Researcher: A tryptophan in a surface loop marks this site on HisH, a subunit of imidazole glycerol phosphate synthase from a Rhodospirillaceae bacterium. The binder is a nanobody.

Target sequence: MLTIAIIDCGIGNLRSVQRAFESADVSAPITDDPGTLDKADSLVLPGVGAFKDAMHKLTSTRLDAAIKTHVQERNKPILGICLGMQLLAHSSREDGDHTGLGILPASVEPLDVSGQIDWAGRKLTLPHIGWNEIDFSKNSILFDGIPDRSDFYFVHSFHVACDQEEHVAATTEYGSPFASVLEHGNIFATQFHPEKSQRLGQQLIQNFIKCCGQRVAA

Starting nanobody: QVQLQESGGGLVQAGGSLRLSCAKSGRVLDAATVGWFRQAPGKEREFVAAIDWYDGETNYADSVKGRFTILRDKGMNTAYLQMNSLEPEDTAVYYCAAQLEGIVSPRSKLFWGQGTQVTVSS

The two are predicted to dock like this:
């Protein structure tokens, strides 16, 4: 049985993420203890809320160093979800200038929707809340059984800007295009919430779990 | 199964009026926005009007402002397009469209009716 540690960065309802993983027959302990990561096959970094508060929790518990060791040195798969995707970047402009985990060469920037309108002539507003489609930029094991332009659930006002386009697996348009899915080696992330995205969100989670199982068996 | 059913089209002389209806059923009963588009022969489908189902806010294409009025009746689950001062250039197939609650794509990912013909003779 795979063990996939759900990292508690002090923000959000982690039970919804845990239930989504447990429905795929894996052990999904929620933990803020770096020692628990030693026994995990893979990591999930979820989160909502403020970038700086999550980073403070990670540094104060030394989870920041543990995550980097397991992801960069031990090559364990990680899935970042919403704020967790953003924490993988080296920096964020949310409420000042803050340092992230620095796992990906990327920065967190505000979404720009100024002057943009929808099909009915209404101004786009922030946060970006609701169902929106993703456009595949490259093949990914995360997309097995998921049609291009499928809808997922978003809630955010900031996005990740990657220095390297090849790290972007899918984009979403809301005013301007932004990266909605990242993939680079063992590093995966979604700006949307797959645990709130019904059948296709669950499919994406199962695809990540399948990837984790294949890496363990190899 | 048809979830948006248009009616009320027909032939009318220039200067006349028509009222189109769009009945919602099934999945689109919870639509957050309902609108009308039209497509003249050989032309692209174009926006005409939209109404927010909950607060009643409306938007119109410039070409129909002052002549067309979009209305909704929540109890009947029906939207209407009142078309006054019709011109031959208004001749088109008129389509009802709906966007489900929670969809926020700025690109129109809409449910469509099958359309109703409006013909305005000079």
């Amino acid at each position: 049985m795979l063990t996939i540690a759900i990292i508690d960065c002090g923000i959000g309802n982690l039970r919804s993420v845990q239930r989504a993983f447990e429905s795929a027959d894996v052990s999904a302990p929620i933990t803020d203890d770096p020692g628990t990561l030693d026994k995990a096959d893979s990591l999930v970094l979820p989160g909502v809320g403020a970038f700086k508060d999550a980073m403070h929790k990670l540094t104060s518990t030394r989870l920041d160093a543990a995550i980097k060791t397991h992801v960069q040195e031990r090559n364990k798969p990680i899935l970042g979800i919403c704020l967790g995707m953003q924490l993988l970047a080296h920096s964020s402009r949310e409420d000042g200038d803050h340092t992230g985990l620095g796992i990906l060469p990327a920065s967190v920037e505000p979404l720009d929707v100024s002057g943009q309108i929808d099909w009915a002539g209404r101004k786009l507003t922030l946060p970006h809340i609701g169902w929106n489609e993703i456009d595949f930029s490259k093949n990914s094991i995360l997309f097995d059984g998921i049609p291009d332009r499928s809808d997922f659930y978003f809630v955010h006002s900031f996005h990740v800007a990657c220095d390297q386009e090849e790290h972007v697996a899918a984009t979403t348009e809301y005013g301007s295009p932004f990266a909605s899915v990242l993939e680079h080696g063992n590093i995966f992330a979604t700006q949307f919430h797959p645990e709130k995205s019904q059948r296709l969100g669950q499919q994406l989670i199962q695809n990540f779990i399948k990837c984790c199982g294949q890496r363990v068996a190899a | 199964q048809v979830q948006l059913q248009e009616s009320g089209g027909g032939l009318v002389q220039a200067g006349g009026s028509l009222r189109l209806s769009c009945a919602k059923s099934g999945r689109v009963l919870d639509a957050a926005t309902v609108g009308w588009f039209r497509q003249a022969p050989g032309k692209e489908r174009e926006f005409v009007a939209a109404i927010d189902w909950y607060d009643g806010e409306t938007n119109y294409a410039d070409s129909v402002k002052g002549r067309f009025t979009i209305l909704r009746d929540k109890g009947m689950n029906t939207a209407y397009l009142q078309m006054n001062s019709l011109e031959p250039e208004d001749t088109a197939v008129y389509y009802c469209a709906a966007q489900l609650e929670g969809i926020v794509s700025p690109r129109s990912k809409l449910f469509w009716g099958q359309g109703t013909q409006v013909t305005v003779s000079s």

How do they meet?

Modeller: Every structure and outcome here is a computed prediction, untested by experiment. That tryptophan, the target's Trp119, is surrounded by the binder's Thr33, Phe37, Phe47, Ala50, Gln99 and Leu110. In the binder's CDR3 loop, Gly102 and Val104 form backbone hydrogen bonds with the target's strand at Trp131, and Lys109 makes a salt bridge to its Asp151.

Numbering is sequential along each chain, not by an antibody scheme. Residues mentioned up to 110 are the binder's, and higher ones are the target's.

Researcher: Should mutating isoleucine 103 to tyrosine be avoided?

Modeller: No, it boosts predicted binding and becomes the current lead. Isoleucine rests against the target's Trp131, while tyrosine reaches both Trp131 and Asp151. Lys109 also settles against Asp151, though Gln99 loses a hydrogen bond to Arg122. The broad ring probably covers this strand surface better.

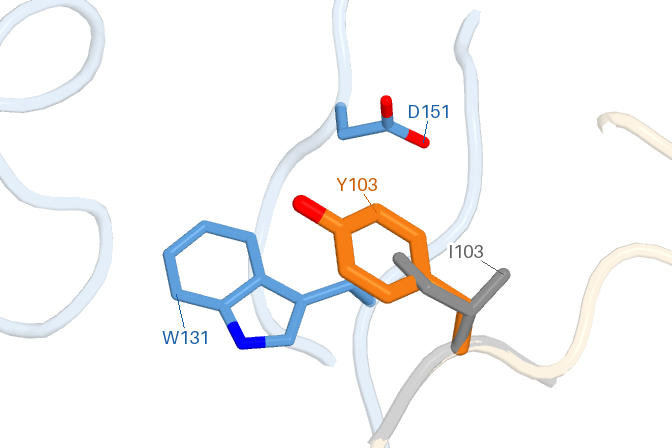
Isoleucine 103 to tyrosine beside Trp131 and Asp151, with the old side chain gray, the new one orange and target residues blue. These views use one predicted model apiece and draw its polar contacts as dashes; a bond that most other predictions lack is treated as absent in the text.

Researcher: What happens to binding with leucine 100 to proline?

Modeller: It likely goes down, so Leu100 stays. Neither residue has a lasting contact with the target, but the binder's Ala50 slips off Trp119. Proline restricts the backbone and may disturb CDR3 from a distance.

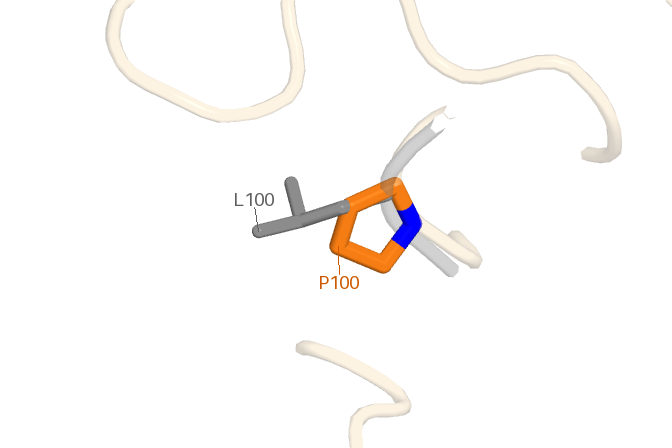
Leucine 100 to proline, with no target residue near enough to draw.

Researcher: If glycine 102 to tyrosine and serine 108 to leucine were the only differences from the current lead, would binding stay the same?

Modeller: No, it is predicted to fall sharply, and no reliable docking emerges. Gly102 bonds to the backbone of the target's Trp131, while Ser108 has no stable partner. A ring may not fit where the backbones meet, but this step cannot separate the mutations.

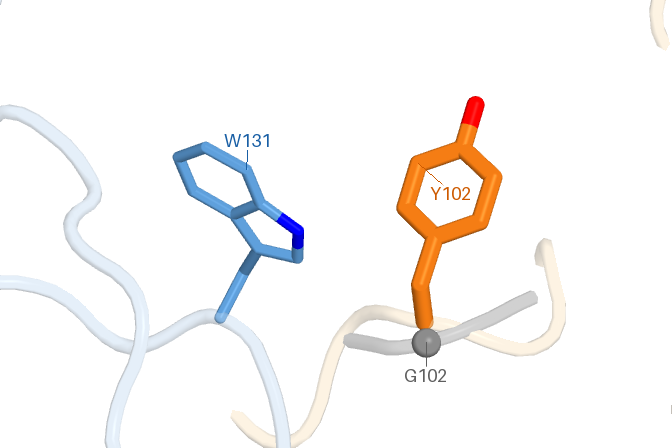
Glycine 102 to tyrosine beside the target's Trp131.

Researcher: Rate lysine 109 to valine: helps, hurts or neutral?

Modeller: It hurts badly in the prediction. Lysine pairs with the target's Asp151 and hydrogen-bonds to the backbone of Arg149. Valine gives these up and leans on Trp119, which Ala50 leaves. The position seems to need a long, positive side chain.

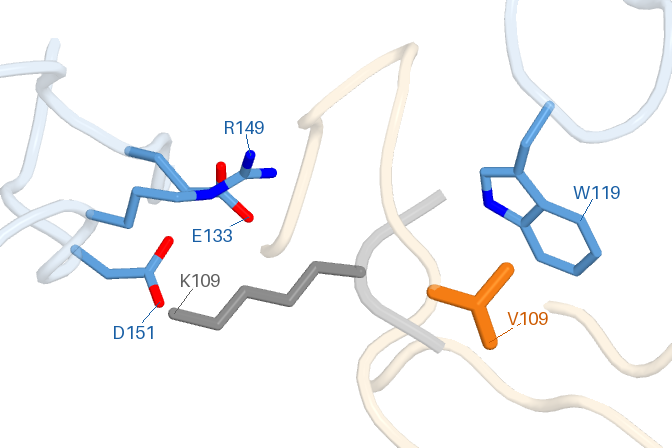
Lysine 109 to valine with the target's Trp119, Glu133, Arg149 and Asp151.

Researcher: Would you expect serine 108 to aspartate to bind less well than the current lead?

Modeller: No, better binding is expected, and it joins Tyr103 in the current lead. Where serine has no regular contact, aspartate forms a salt bridge with the target's Arg149, which plausibly outweighs sitting near the negative Glu133.

The loop also shifts. Ser105 gains a hydrogen bond to Asp151, Pro106 moves from Glu173 and Tyr174 to Glu133, Arg107 meets Trp119, and Val104 leaves Ile129.

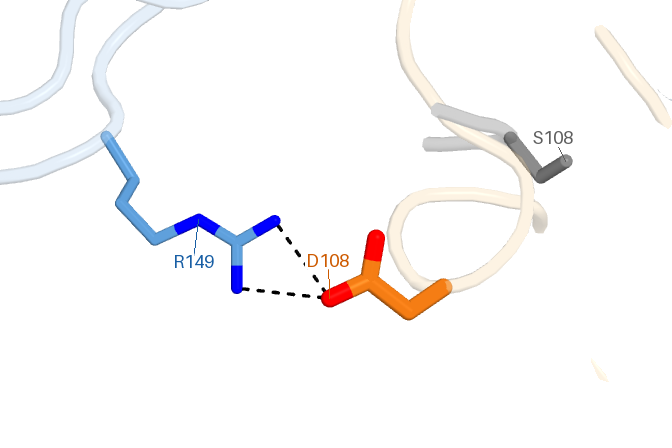
Serine 108 to aspartate beside the target's Arg149, with the old binder laid onto the new pose.

Researcher: Is glutamate 101 to arginine, with serine 105 to proline, something to avoid?

Modeller: Yes, predicted binding drops steeply. Position 101 stays clear of the target either way. Proline replaces serine's hydrogen bond to Asp151 with glancing contact on Trp119 and Trp131. Val104 loses its contact with Asn132, although Gln99 regains Arg122. Either a stiffer loop or the charge reversal could be responsible.

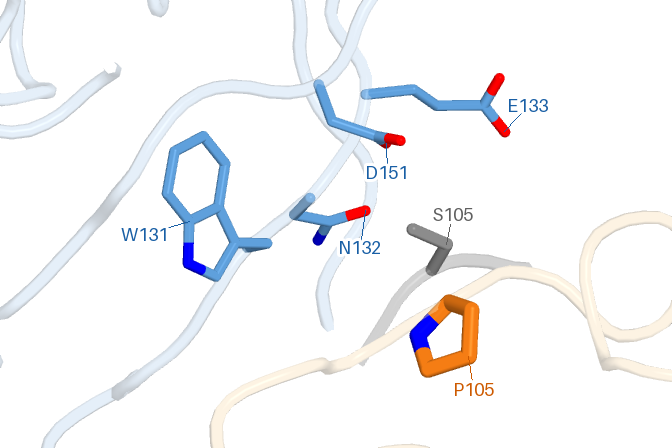
Serine 105 to proline near the target's Trp131, Asn132, Glu133 and Asp151.

Researcher: How does binding respond to valine 104 to threonine plus serine 105 to leucine?

Modeller: It likely falls a long way. Threonine keeps the backbone pairing with the target's Trp131, adds hydrogen bonds to that backbone and His128, and trades Asn132 for Tyr174. Leucine lies against Asn132 instead of bonding to Asp151, and Arg107 leaves Trp119. New hydrogen bonds need not repay the cost of shedding water, though either mutation could be the cause.

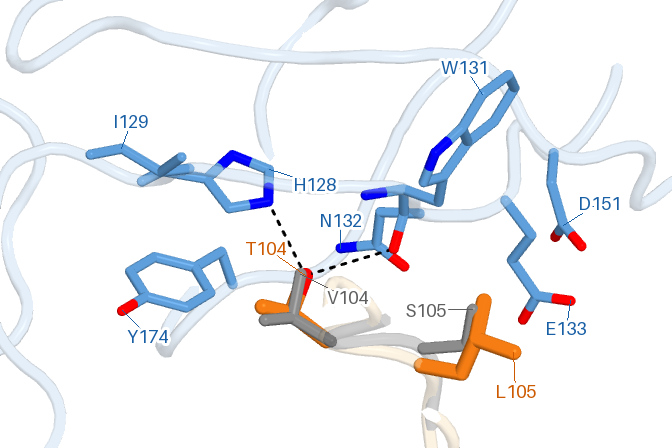
Valine 104 to threonine and serine 105 to leucine among target residues including His128, Trp131, Asn132, Asp151 and Tyr174.

Researcher: With proline 106 to arginine as the only difference, would binding remain the same?

Modeller: Yes, it is predicted to be about the same, and the current lead keeps proline. Arginine retains the contact with the target's Glu133, adds a salt bridge to it and hydrogen-bonds to Asn132. Smaller gains appear elsewhere, but Ser105 loses its bond to Asp151 and Lys109 its bond to the Arg149 backbone. Gains and losses appear to cancel.

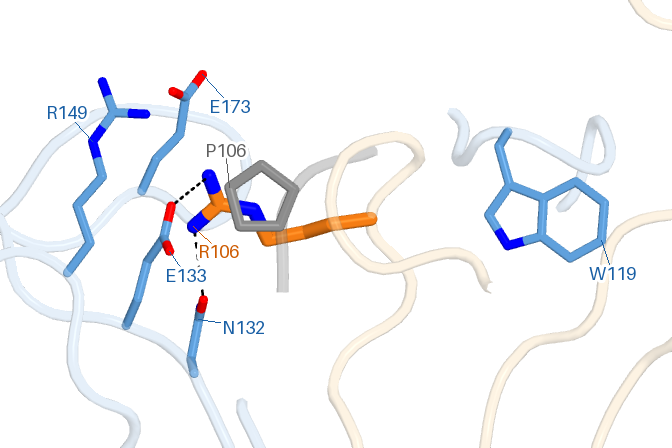
Proline 106 to arginine near the target's Trp119, Asn132, Glu133, Arg149 and Glu173.

Researcher: Does threonine 33 to glycine, with proline 106 to asparagine, help, hurt or do nothing?

Modeller: It hurts modelled binding greatly. Thr33, in CDR1, sits against the target's Trp119 and Arg122 and hydrogen-bonds to the latter, whereas glycine only grazes Trp119. Asparagine leaves Glu133 for the backbone of Glu173, and Ser105 and Lys109 lose the same bonds as in the previous step. Stripping away threonine is a plausible cause, but it is not isolated.

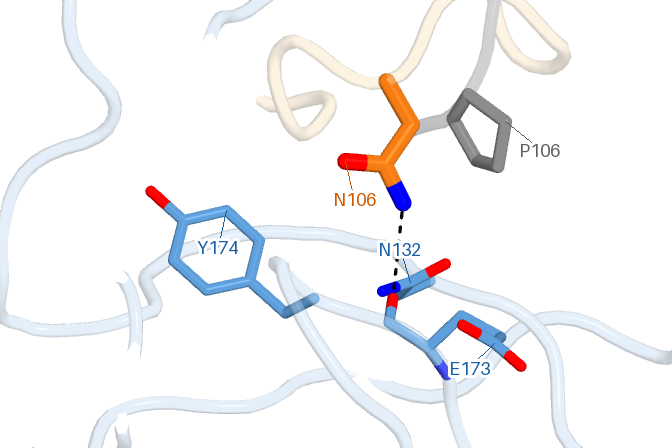
Proline 106 to asparagine near the target's Asn132, Glu173 and Tyr174, with the old binder laid onto the new pose.

Researcher: Would you anticipate weaker binding from serine 105 to proline plus arginine 107 to proline?

Modeller: Yes, much weaker binding is anticipated, with no trustworthy pose. In the current lead, Ser105 bonds to the target's Asp151 and Arg107 touches Trp119. Prolines on both sides of Pro106 may lock the loop in an unsuitable shape.

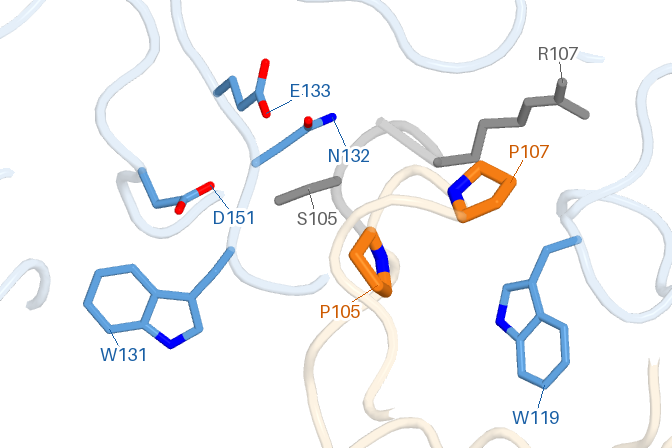
Serine 105 to proline and arginine 107 to proline near the target's Trp119, Trp131, Asn132, Glu133 and Asp151.

Researcher: Should leucine 110 to tryptophan be avoided?

Modeller: Yes, predicted binding plunges, and the binder cannot be placed with confidence. Leucine is part of the pocket around the target's Trp119, and a bulky indole probably takes space that residue needs.

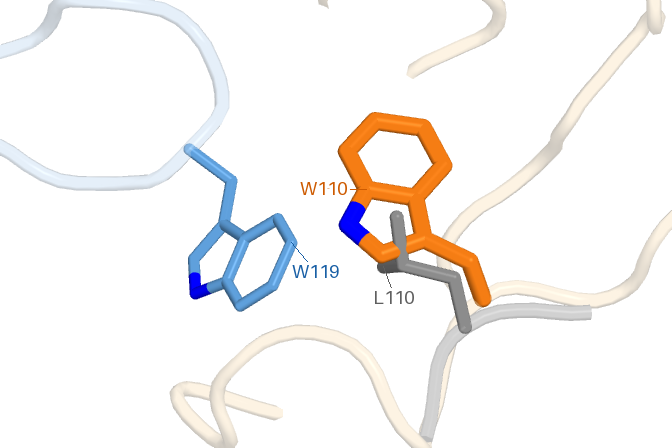
Leucine 110 to tryptophan beside the target's Trp119.

Researcher: What happens to binding with valine 104 to alanine?

Modeller: It likely drops a great deal. The backbone bond to the target's Trp131 survives, but alanine touches Gly130 instead of Asn132. Ser105 lets go of Asp151, and Pro106 of Glu133. Valine's branched, nonpolar side chain may brace this stretch against the strand.

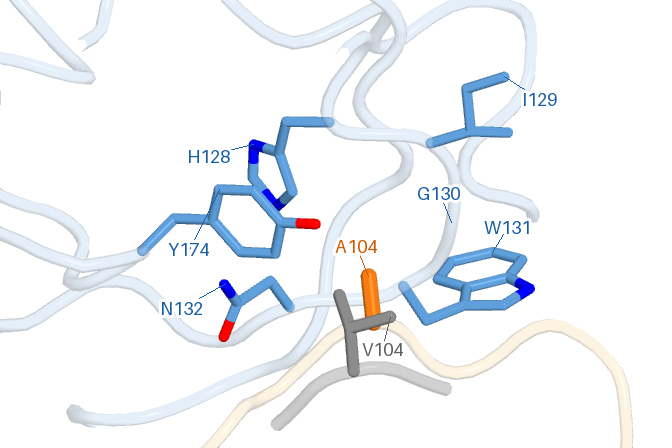
Valine 104 to alanine among the target's His128, Ile129, Gly130, Trp131, Asn132 and Tyr174.

Researcher: If only alanine 50 to valine and leucine 110 to phenylalanine differed, would binding hold?

Modeller: No, it is computed to decrease severely, leaving no convincing complex. In the current lead, Ala50 in CDR2 touches the target's Ala120, and Leu110 touches Trp119. Both replacements add bulk around the same target loop, so crowding is likely, though neither can be singled out.

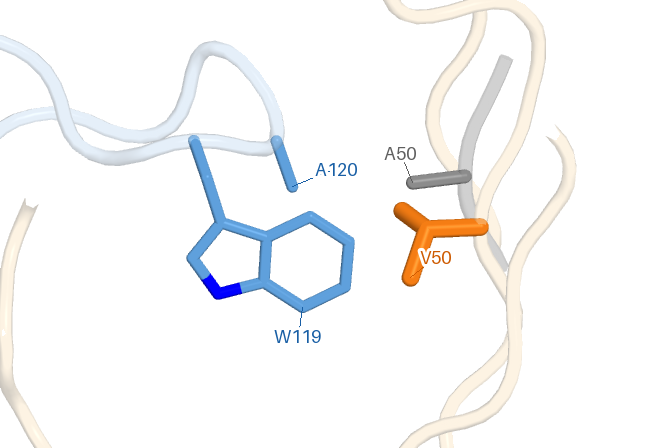
Alanine 50 to valine beside the target's Trp119 and Ala120.

Researcher: How do you rate serine 105 to glycine with arginine 107 to glutamate?

Modeller: The pair helps predicted binding, and both mutations enter the current lead. Glycine gives up the hydrogen bond to the target's Asp151 and only brushes Trp119, Trp131 and Asn132. Glutamate touches Trp119 more lightly than arginine does. The contacts don't explain the gain. Backbone freedom or altered charge might, but neither mutation appears alone.

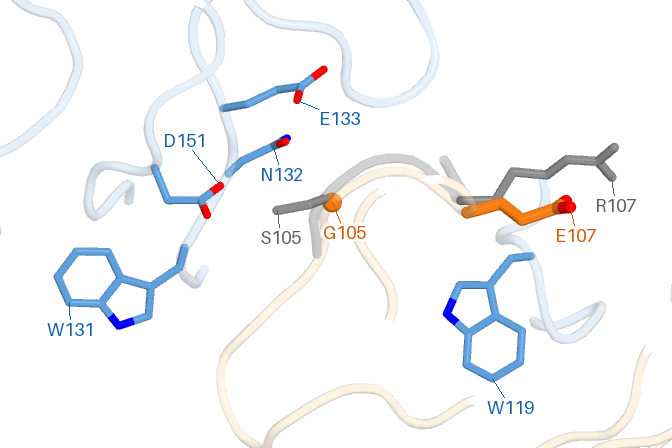
Serine 105 to glycine and arginine 107 to glutamate near the target's Trp119, Trp131, Asn132, Glu133 and Asp151.

Researcher: Would you expect tyrosine 103 to glycine to bind less well than the current lead?

Modeller: Yes, far weaker binding is expected, and no dependable pose remains. Glycine removes the ring covering the target's Trp131 and Asp151 and probably loosens the backbone. This fits the gain from isoleucine to tyrosine, suggesting that coverage matters here.

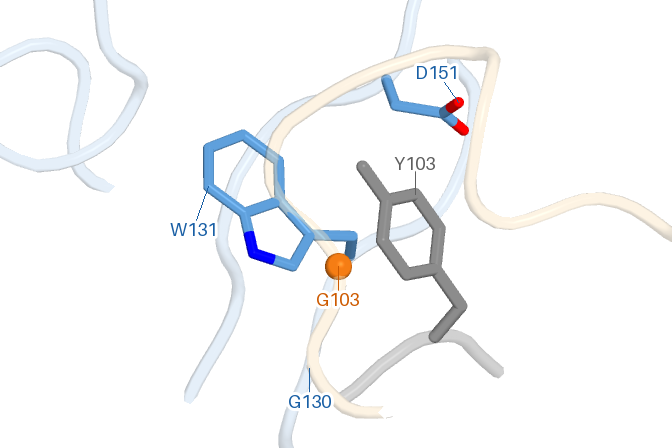
Tyrosine 103 to glycine near the target's Gly130, Trp131 and Asp151, with the variant laid onto the earlier design's pose.

Researcher: Which design comes out best overall?

Modeller: The one carrying Tyr103, Gly105, Glu107 and Asp108. It is predicted to bind far better than the start, with a confidently modelled interface.

Final nanobody: QVQLQESGGGLVQAGGSLRLSCAKSGRVLDAATVGWFRQAPGKEREFVAAIDWYDGETNYADSVKGRFTILRDKGMNTAYLQMNSLEPEDTAVYYCAAQLEGYVGPEDKLFWGQGTQVTVSS

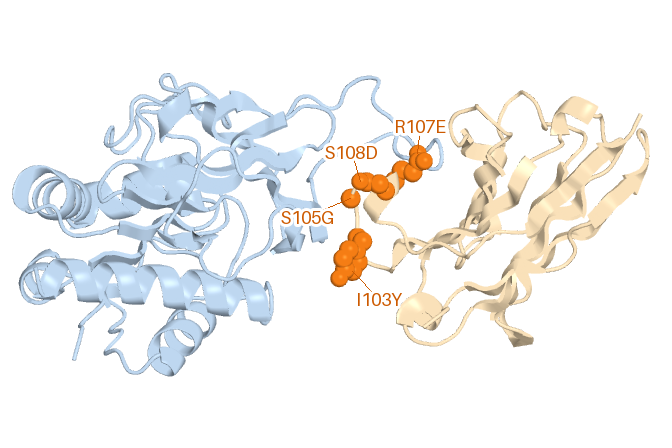
The whole final complex, with the target pale blue, the binder pale orange and side chains that differ from the start as orange spheres.

Researcher: So what does this target want from a binder?

Modeller: The predictions favor a snug pocket for its Trp119 and Ala120, built from the binder's Thr33, Phe37, Phe47, Ala50, Gln99 and Leu110. Along the target's Trp131 strand, they favor backbone pairing through Gly102 and Val104, with a broad aromatic at 103 and valine's bulk at 104. They also favor complementary charges: an acid at 108 for the target's Arg149, and lysine at 109 for its Asp151 and Glu133. Gly105 and Glu107 are favored as a pair, and 106 accepts proline or arginine.

They disfavor aromatic bulk at 110, shrinking 103 or 104, and swapping Lys109 for a short nonpolar residue. Every variant adding a proline to CDR3 also fares worse, although only the one at 100 is isolated.